Mutations in a minibinder against a bacterial SPOR domain-containing protein

An aspartate, set between a proline and a glycine in a short turn joining two strands, was the landmark of the site on the target, a bacterial SPOR domain-containing protein. Beside it, the strands presented valine, leucine and phenylalanine side chains to a two-helix binder of 69 residues. All structures and binding outcomes here were predicted by computer, not measured.

Target sequence: MSRRIDRSWVVLASIETAEGNRCVDVFLRPDGTFGFEEFRRDPEDAGAWTPVAWFSSAVFATRAEAEAAARRAIPWFAALH

Starting binder sequence: SIEELEARLRFYERTRDNLQRVLAEEAEAAGSGADSDERRRRRMRQIEAMIEQNEESMREIEEAIRALQ

A model of the two together, with the target as the first chain:
Amino acid sequence: MSRRIDRSWVVLASIETAEGNRCVDVFLRPDGTFGFEEFRRDPEDAGAWTPVAWFSSAVFATRAEAEAAARRAIPWFAALH
Amino acid sequence: SIEELEARLRFYERTRDNLQRVLAEEAEAAGSGADSDERRRRRMRQIEAMIEQNEESMREIEEAIRALQ
Repeated sequence: MSRRIDRSWVVLASIETAEGNRCVDVFLRPDGTFGFEEFRRDPEDAGAWTPVAWFSSAVFATRAEAEAAARRAIPWFAALH
Repeated sequence: SIEELEARLRFYERTRDNLQRVLAEEAEAAGSGADSDERRRRRMRQIEAMIEQNEESMREIEEAIRALQ
């Protein structure tokens, strides 16, 4: 269930660090656009994921463009490719 | 106005086409090993629901246009 920012968005991929303290979601919006966002949490805490920045304000026409932008903005995410 | 309604209709048509493309991509990913089939099917149901809502909006706009003609 994709409730991190907006219930209407479909999370196409959610990639976590090994520590479980950060993740990147790549999502599809109902208007057919794509986006991404980085989240953090304390893995010892049952707390919700919190956005690291407002990356999700950016709009992309394709999934590939959103993923490329995520790799440019988020070094640990880029290292996993 | 009809012009505004027609612009909104074109928007939903483009959106429906894009959502159908994404749905086809998810269906092609079956057995790729990148994701469980269960999670992939759940995403497909969500995308199908988006398409259905989009098509409902298109039908409403088409009805509104007919009412003005």

On the binder's first helix, Phe11 and Thr15 rested against that aspartate, target Asp31, and Asn18 hydrogen-bonded to the backbone of target Gly32. Binder Leu19, Val22 and Ile47 gathered around target Leu28, while Arg43, Gln46 and Met50 of the second helix covered target Val10. Each mutant was made from, and compared with, the best design so far, called the reference.

What changing binder glutamate 26 to lysine produced was weaker predicted binding. Glu26, on the first helix, had only grazed target Leu12 and Arg63, and the mutant could not be placed on the target with confidence. A positive charge near Arg63 may have replaced a mild attraction with repulsion. Glutamate was retained.

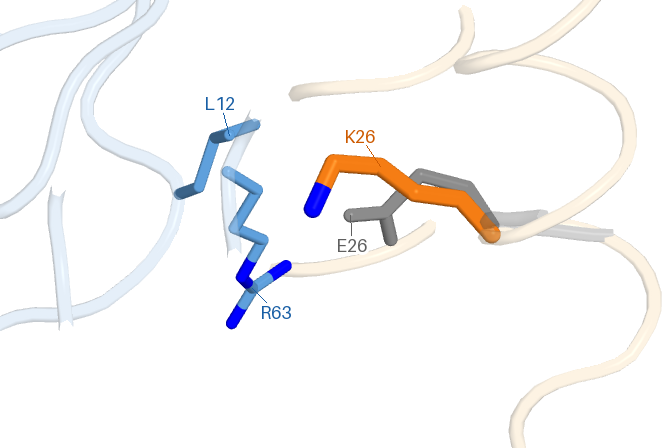
Glutamate 26 to lysine, overlaid on the reference pose, with the old side chain in gray, the new one in orange, and target Leu12 and Arg63 in blue. Here and below, any dashes link polar atoms that lie close in one sampled model; the description keeps to bonds found in a majority of the models.

In the threonine 15 to alanine mutant, predicted recognition of the target was better. Alanine gave up threonine's hydrogen bond to the backbone of target Asp31 but still lay against that residue, and binder Asn54 gained a hydrogen bond to the backbone of target Pro30. The smaller side chain perhaps let the helices settle more comfortably around the turn. This mutant became the reference.

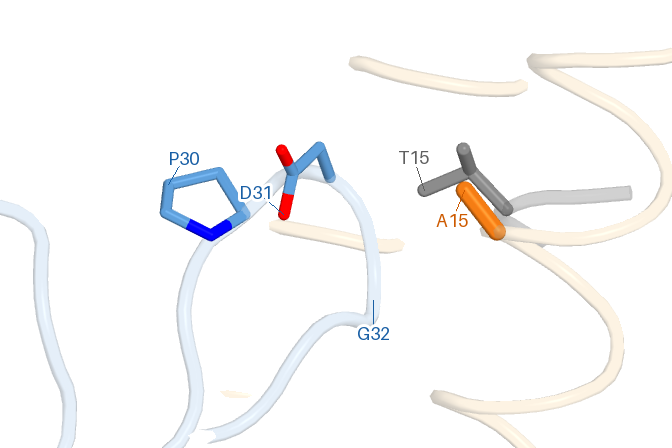
Threonine 15 to alanine, with target Pro30, Asp31 and Gly32.

For phenylalanine 11 to isoleucine, alanine 15 to leucine and asparagine 54 to methionine together, the prediction was that binding was sharply down. Binder Phe11 and Ala15 had touched target Asp31, and Asn54 had bonded to the backbone of target Pro30. With all three replaced, no reliable pose emerged. Crowding of the turn or loss of the hydrogen bond could have been responsible, but no single mutation could be blamed, and none was kept.

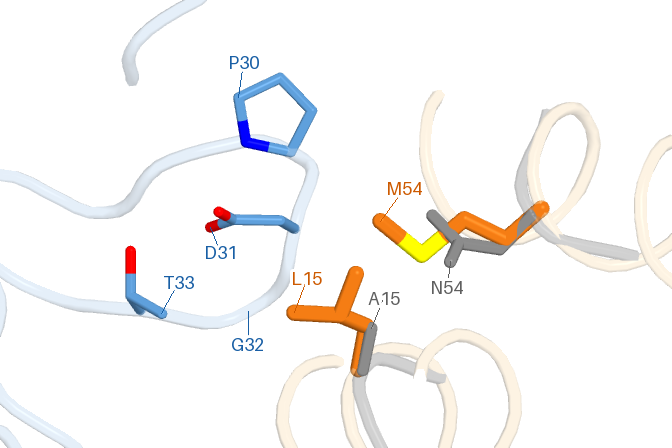
Alanine 15 to leucine and asparagine 54 to methionine, overlaid on the reference pose, with target Pro30, Asp31, Gly32 and Thr33.

Binding was modelled for the glutamine 53 to arginine mutant, and the result was parity with the reference. Neither side chain at this second-helix position made lasting contact with the target, which probably explained why the added charge mattered little. Glutamine stayed.

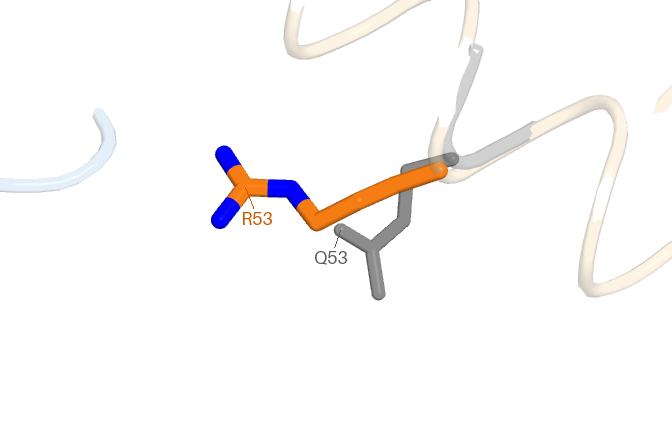
Glutamine 53 to arginine, with no target residue near enough to draw.

The computed interaction made by the leucine 19 to phenylalanine mutant gained a great deal of strength over the reference. Leucine had reached from the first helix to target Leu28 and Gly32, and the ring kept both while adding Pro30. Aromatic faces often pack well on proline and glycine, so it likely fitted the turn better.

Neighbouring contacts shifted too. Binder Asn18 traded its packing against target Gly32 for packing against Phe34 and gained a hydrogen bond to the backbone of target Ala61. Binder Ala15 eased away from target Asp31, and binder Asn54 lost its bond to the turn, suggesting that bond was dispensable. Phe19 was carried forward.

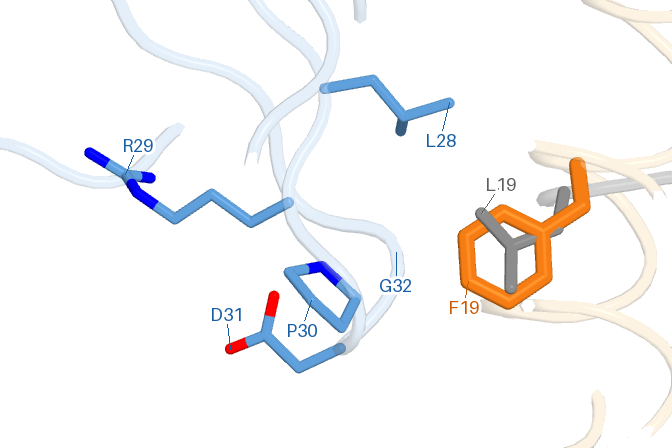
Leucine 19 to phenylalanine, with target Leu28, Arg29, Pro30, Asp31 and Gly32.

The sequence containing alanine 15 to arginine was predicted to bind the target far more loosely. Where alanine had just brushed target Asp31 and Gly32, arginine pressed on both and hydrogen-bonded to the Asp31 backbone. However, binder Phe11 lost target Asp31, and binder Asn18 lost both its bond to target Gly32 and its packing on Phe34. The long side chain seemed to make its contacts at its neighbours' expense, and it was dropped.

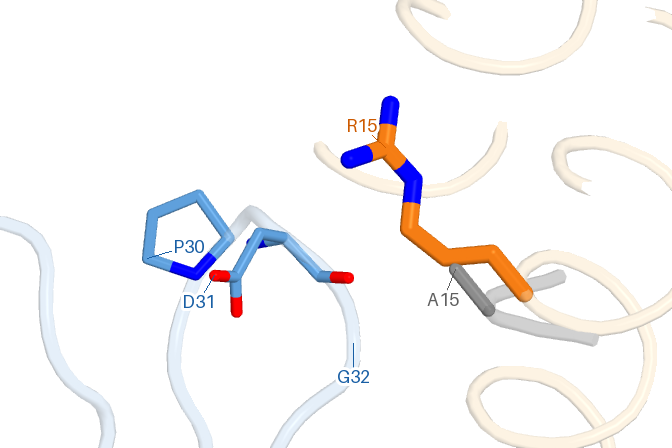
Alanine 15 to arginine, with target Pro30, Asp31 and Gly32.

What alanine 15 to glutamate produced was much weaker predicted binding. Alanine's light touch on the turn gave way to a complex with no dependable arrangement. Extra bulk was a plausible cause, possibly made worse by a negative charge beside target Asp31. The reference stood.

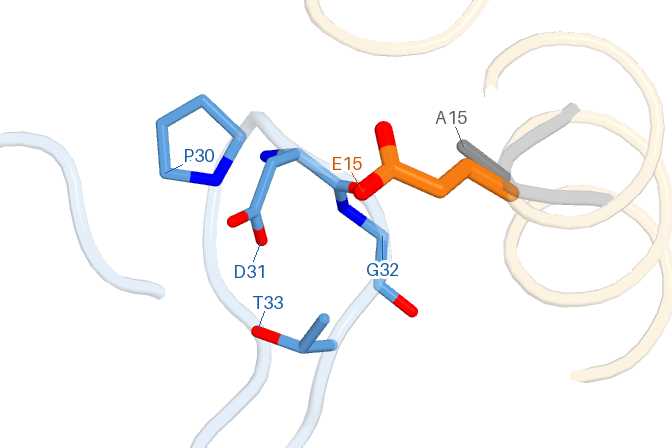
Alanine 15 to glutamate, overlaid on the reference pose, with target Pro30, Asp31, Gly32 and Thr33.

In the methionine 50 to aspartate mutant, modelled recognition of the target was far poorer. Methionine had stretched from the second helix across target Val10, Leu28, Arg29 and Pro30, and the mutant found no convincing position. A short, charged side chain would be costly to bury on this largely nonpolar patch and would cover little of it. The mutation was discarded.

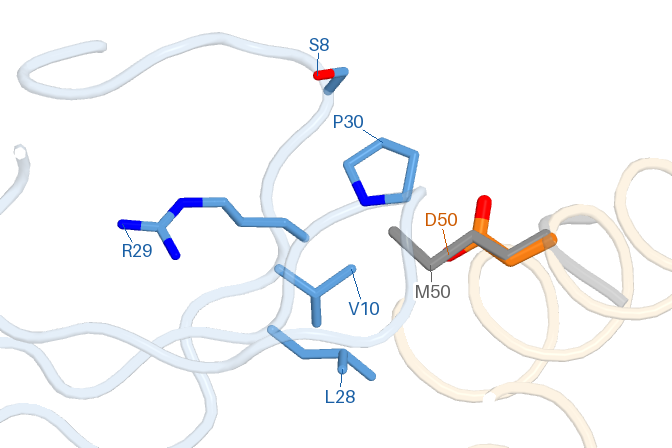
Methionine 50 to aspartate, overlaid on the reference pose, with target Ser8, Val10, Leu28, Arg29 and Pro30.

The call for isoleucine 2 to arginine, arginine 8 to tryptophan and arginine 16 to glutamine, made together, was that predicted binding was steeply down. None of these first-helix positions had held a steady contact with the target, yet the mutant could not be reliably placed. The contacts did not explain the loss, although an effect on the binder's own fold was possible. All three mutations were left behind.

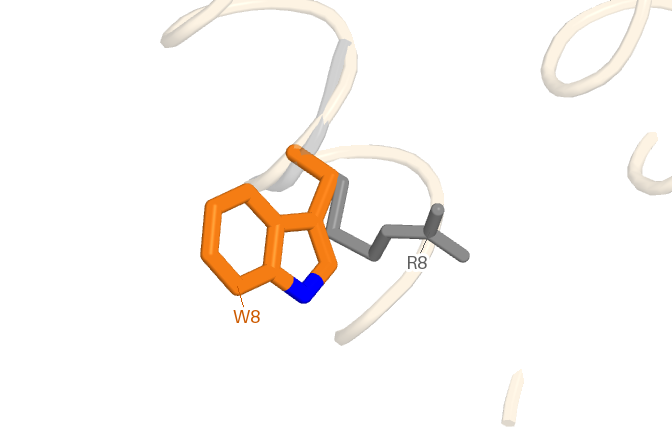
Arginine 8 to tryptophan, overlaid on the reference pose, with no target residue near enough to draw.

Binding was computed for a mutant combining alanine 34 to glycine, arginine 43 to asparagine and methionine 50 to phenylalanine, and the result was a gain over the reference. Position 34, in the binder's loop, stayed clear of the target. Asn43 kept arginine's contact with target Val10 and added a hydrogen bond to the backbone of Val11, a natural pairing for a short amide beside a strand. Phe50 lay on target Val10 and Pro30, without methionine's contacts to Leu28 and Arg29. The new bond and the rigid ring may each have helped, but their effects were not separated. All three mutations entered the reference.

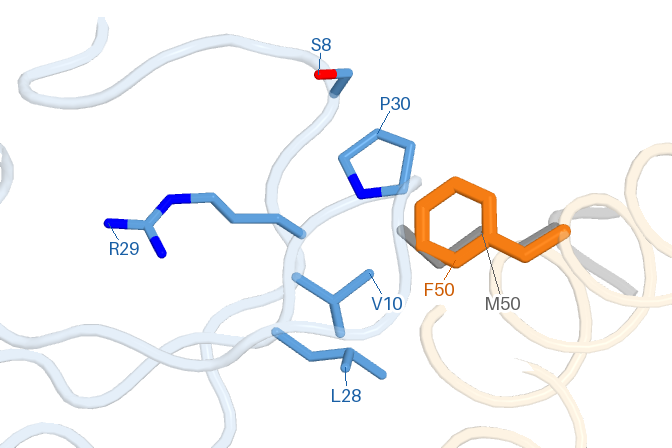
Methionine 50 to phenylalanine, with target Ser8, Val10, Leu28, Arg29 and Pro30.

The predicted interaction made by the valine 22 to isoleucine mutant kept the strength of the reference. Both side chains sat against target Leu12, Leu28 and Phe34, so this hydrophobic patch facing the first helix apparently had room for an extra carbon without rewarding it. Valine remained.

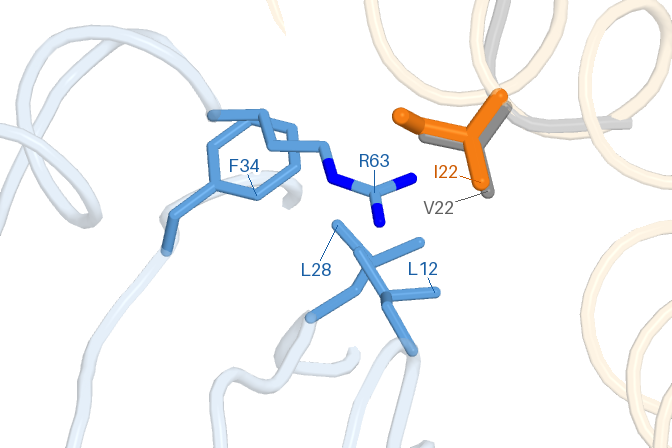
Valine 22 to isoleucine, with target Leu12, Leu28, Phe34 and Arg63.

The sequence containing aspartate 35 to leucine, glutamine 46 to arginine and glutamate 52 to arginine was predicted to bind with about the same tightness. In the binder's loop, Leu35 newly skimmed target Val11 and Leu12, while position 52 on the second helix stayed out of contact. Binder Arg46 still lay on target Val10 and hydrogen-bonded to the backbones of Arg7, Ser8 and Trp9, where glutamine had bonded only to Ser8. The cost of ordering a flexible side chain may have offset the extra bonds. The set was not adopted.

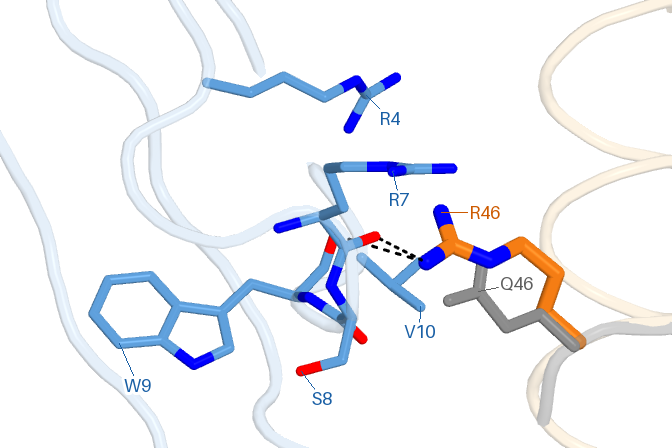
Glutamine 46 to arginine, with target Arg4, Arg7, Ser8, Trp9 and Val10.

What alanine 15 to histidine produced was far weaker modelled binding. Histidine turned alanine's slight contact with target Asp31 and Gly32 into full packing and bonded to the Asp31 backbone, but binder Phe11 lost its hold on that residue. As with arginine, a large side chain here appeared to prop the helix away from the turn. Alanine was kept.

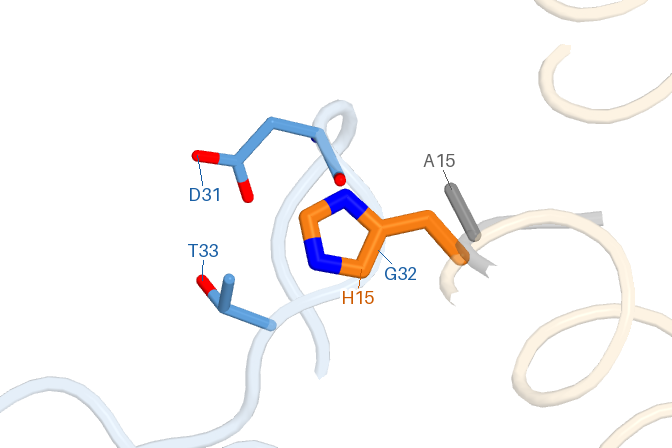
Alanine 15 to histidine, with target Asp31, Gly32 and Thr33.

In the phenylalanine 50 to valine mutant, predicted recognition was much poorer. The ring had bridged target Val10 and Pro30, and with valine no trustworthy pose was found. Being hydrophobic was evidently not enough, as valine was probably too short to span the patch and is also less suited to a helix. The reference was unchanged.

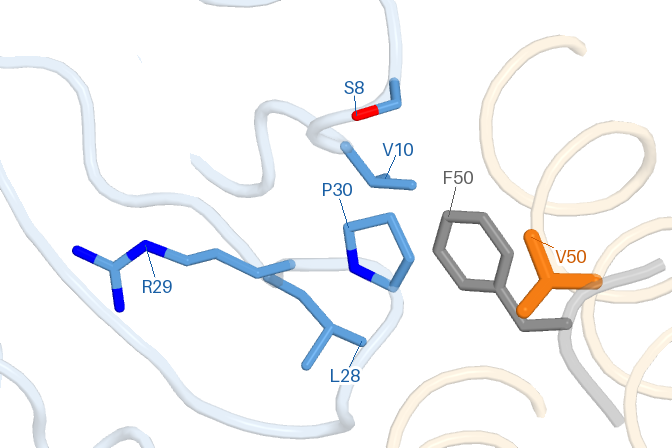
Phenylalanine 50 to valine, overlaid on the reference pose, with target Ser8, Val10, Leu28, Arg29 and Pro30.

The call for glutamate 38 to arginine was that computed binding was flat. This position, early in the second helix, had no persistent target contact before or after, so the charge reversal was presumably too remote to matter. It was not carried forward.

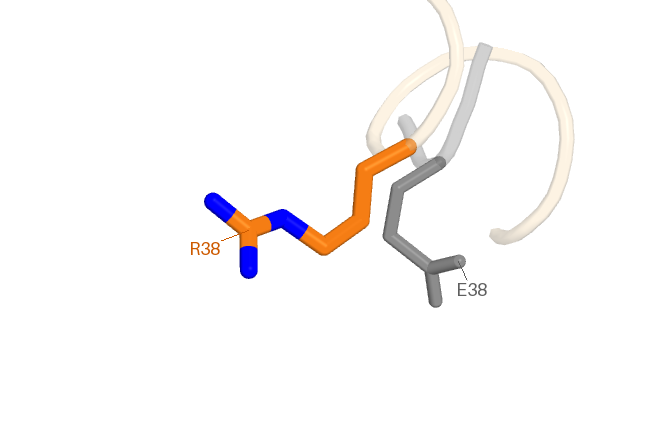
Glutamate 38 to arginine, with no target residue near enough to draw.

Binding was predicted for the phenylalanine 50 to serine mutant, and the result was a large loss relative to the reference. Serine held neither target Val10 nor Pro30. Binder Ile47 picked up a contact with target Val10, but that seemingly could not make up for the nonpolar surface left uncovered by a small, polar residue. Phenylalanine stayed.

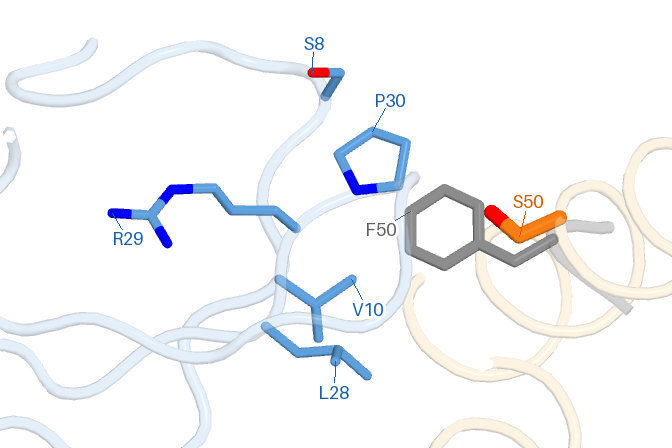
Phenylalanine 50 to serine, with target Ser8, Val10, Leu28, Arg29 and Pro30.

The modelled interaction made by the glutamate 13 to glutamine mutant roughly kept the strength of the reference. Neither residue engaged the target from this first-helix position, consistent with little effect from removing the charge. The mutation was not taken up.

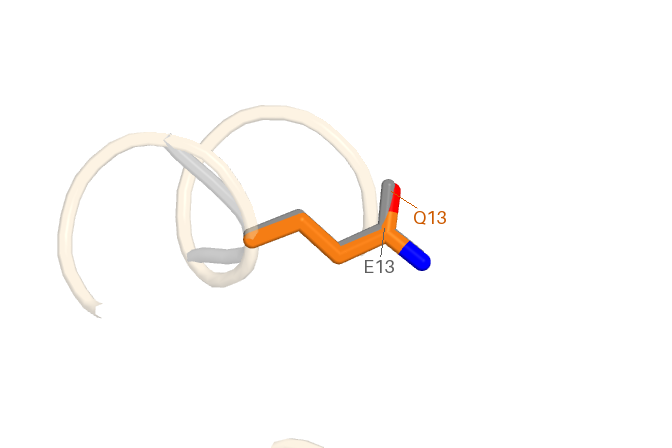
Glutamate 13 to glutamine, with no target residue near enough to draw.

The best design overall carried threonine 15 to alanine, leucine 19 to phenylalanine, alanine 34 to glycine, arginine 43 to asparagine and methionine 50 to phenylalanine. It was predicted to bind far better than the starting design, with a confidently modelled interface.

Final binder sequence: SIEELEARLRFYERARDNFQRVLAEEAEAAGSGGDSDERRRRNMRQIEAFIEQNEESMREIEEAIRALQ

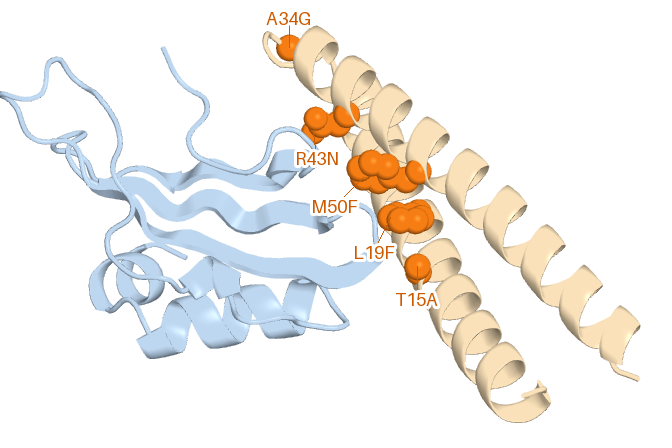
The whole final complex, with the target in pale blue, the binder in pale orange, and side chains that differ from the start as orange spheres.

The predictions favored a hydrophobic centre around target Val10, Leu28 and Pro30. On the binder, that meant an aromatic ring at position 19, valine or isoleucine at 22, and a large nonpolar side chain at 50, where methionine served and phenylalanine belonged to the best design. Binder Ile47, never varied, completed this centre. Around it, the amides of binder Asn18, Asn43 and Gln46 hydrogen-bonded to the target's backbone, binder Phe11 rested on target Asp31, and binder Glu25 formed a salt bridge with target Arg63, though none of these was tested alone.

Facing the Asp31 turn, the predictions favored a small residue at binder position 15, with alanine the best of those tried. They argued against bulk there even when it added a hydrogen bond, against short or polar residues at 50, and against lysine at 26 near target Arg63. Single charge changes away from the interface brought no predicted gain, and the joint change at 2, 8 and 16 warned that positions without target contacts were not always free to vary.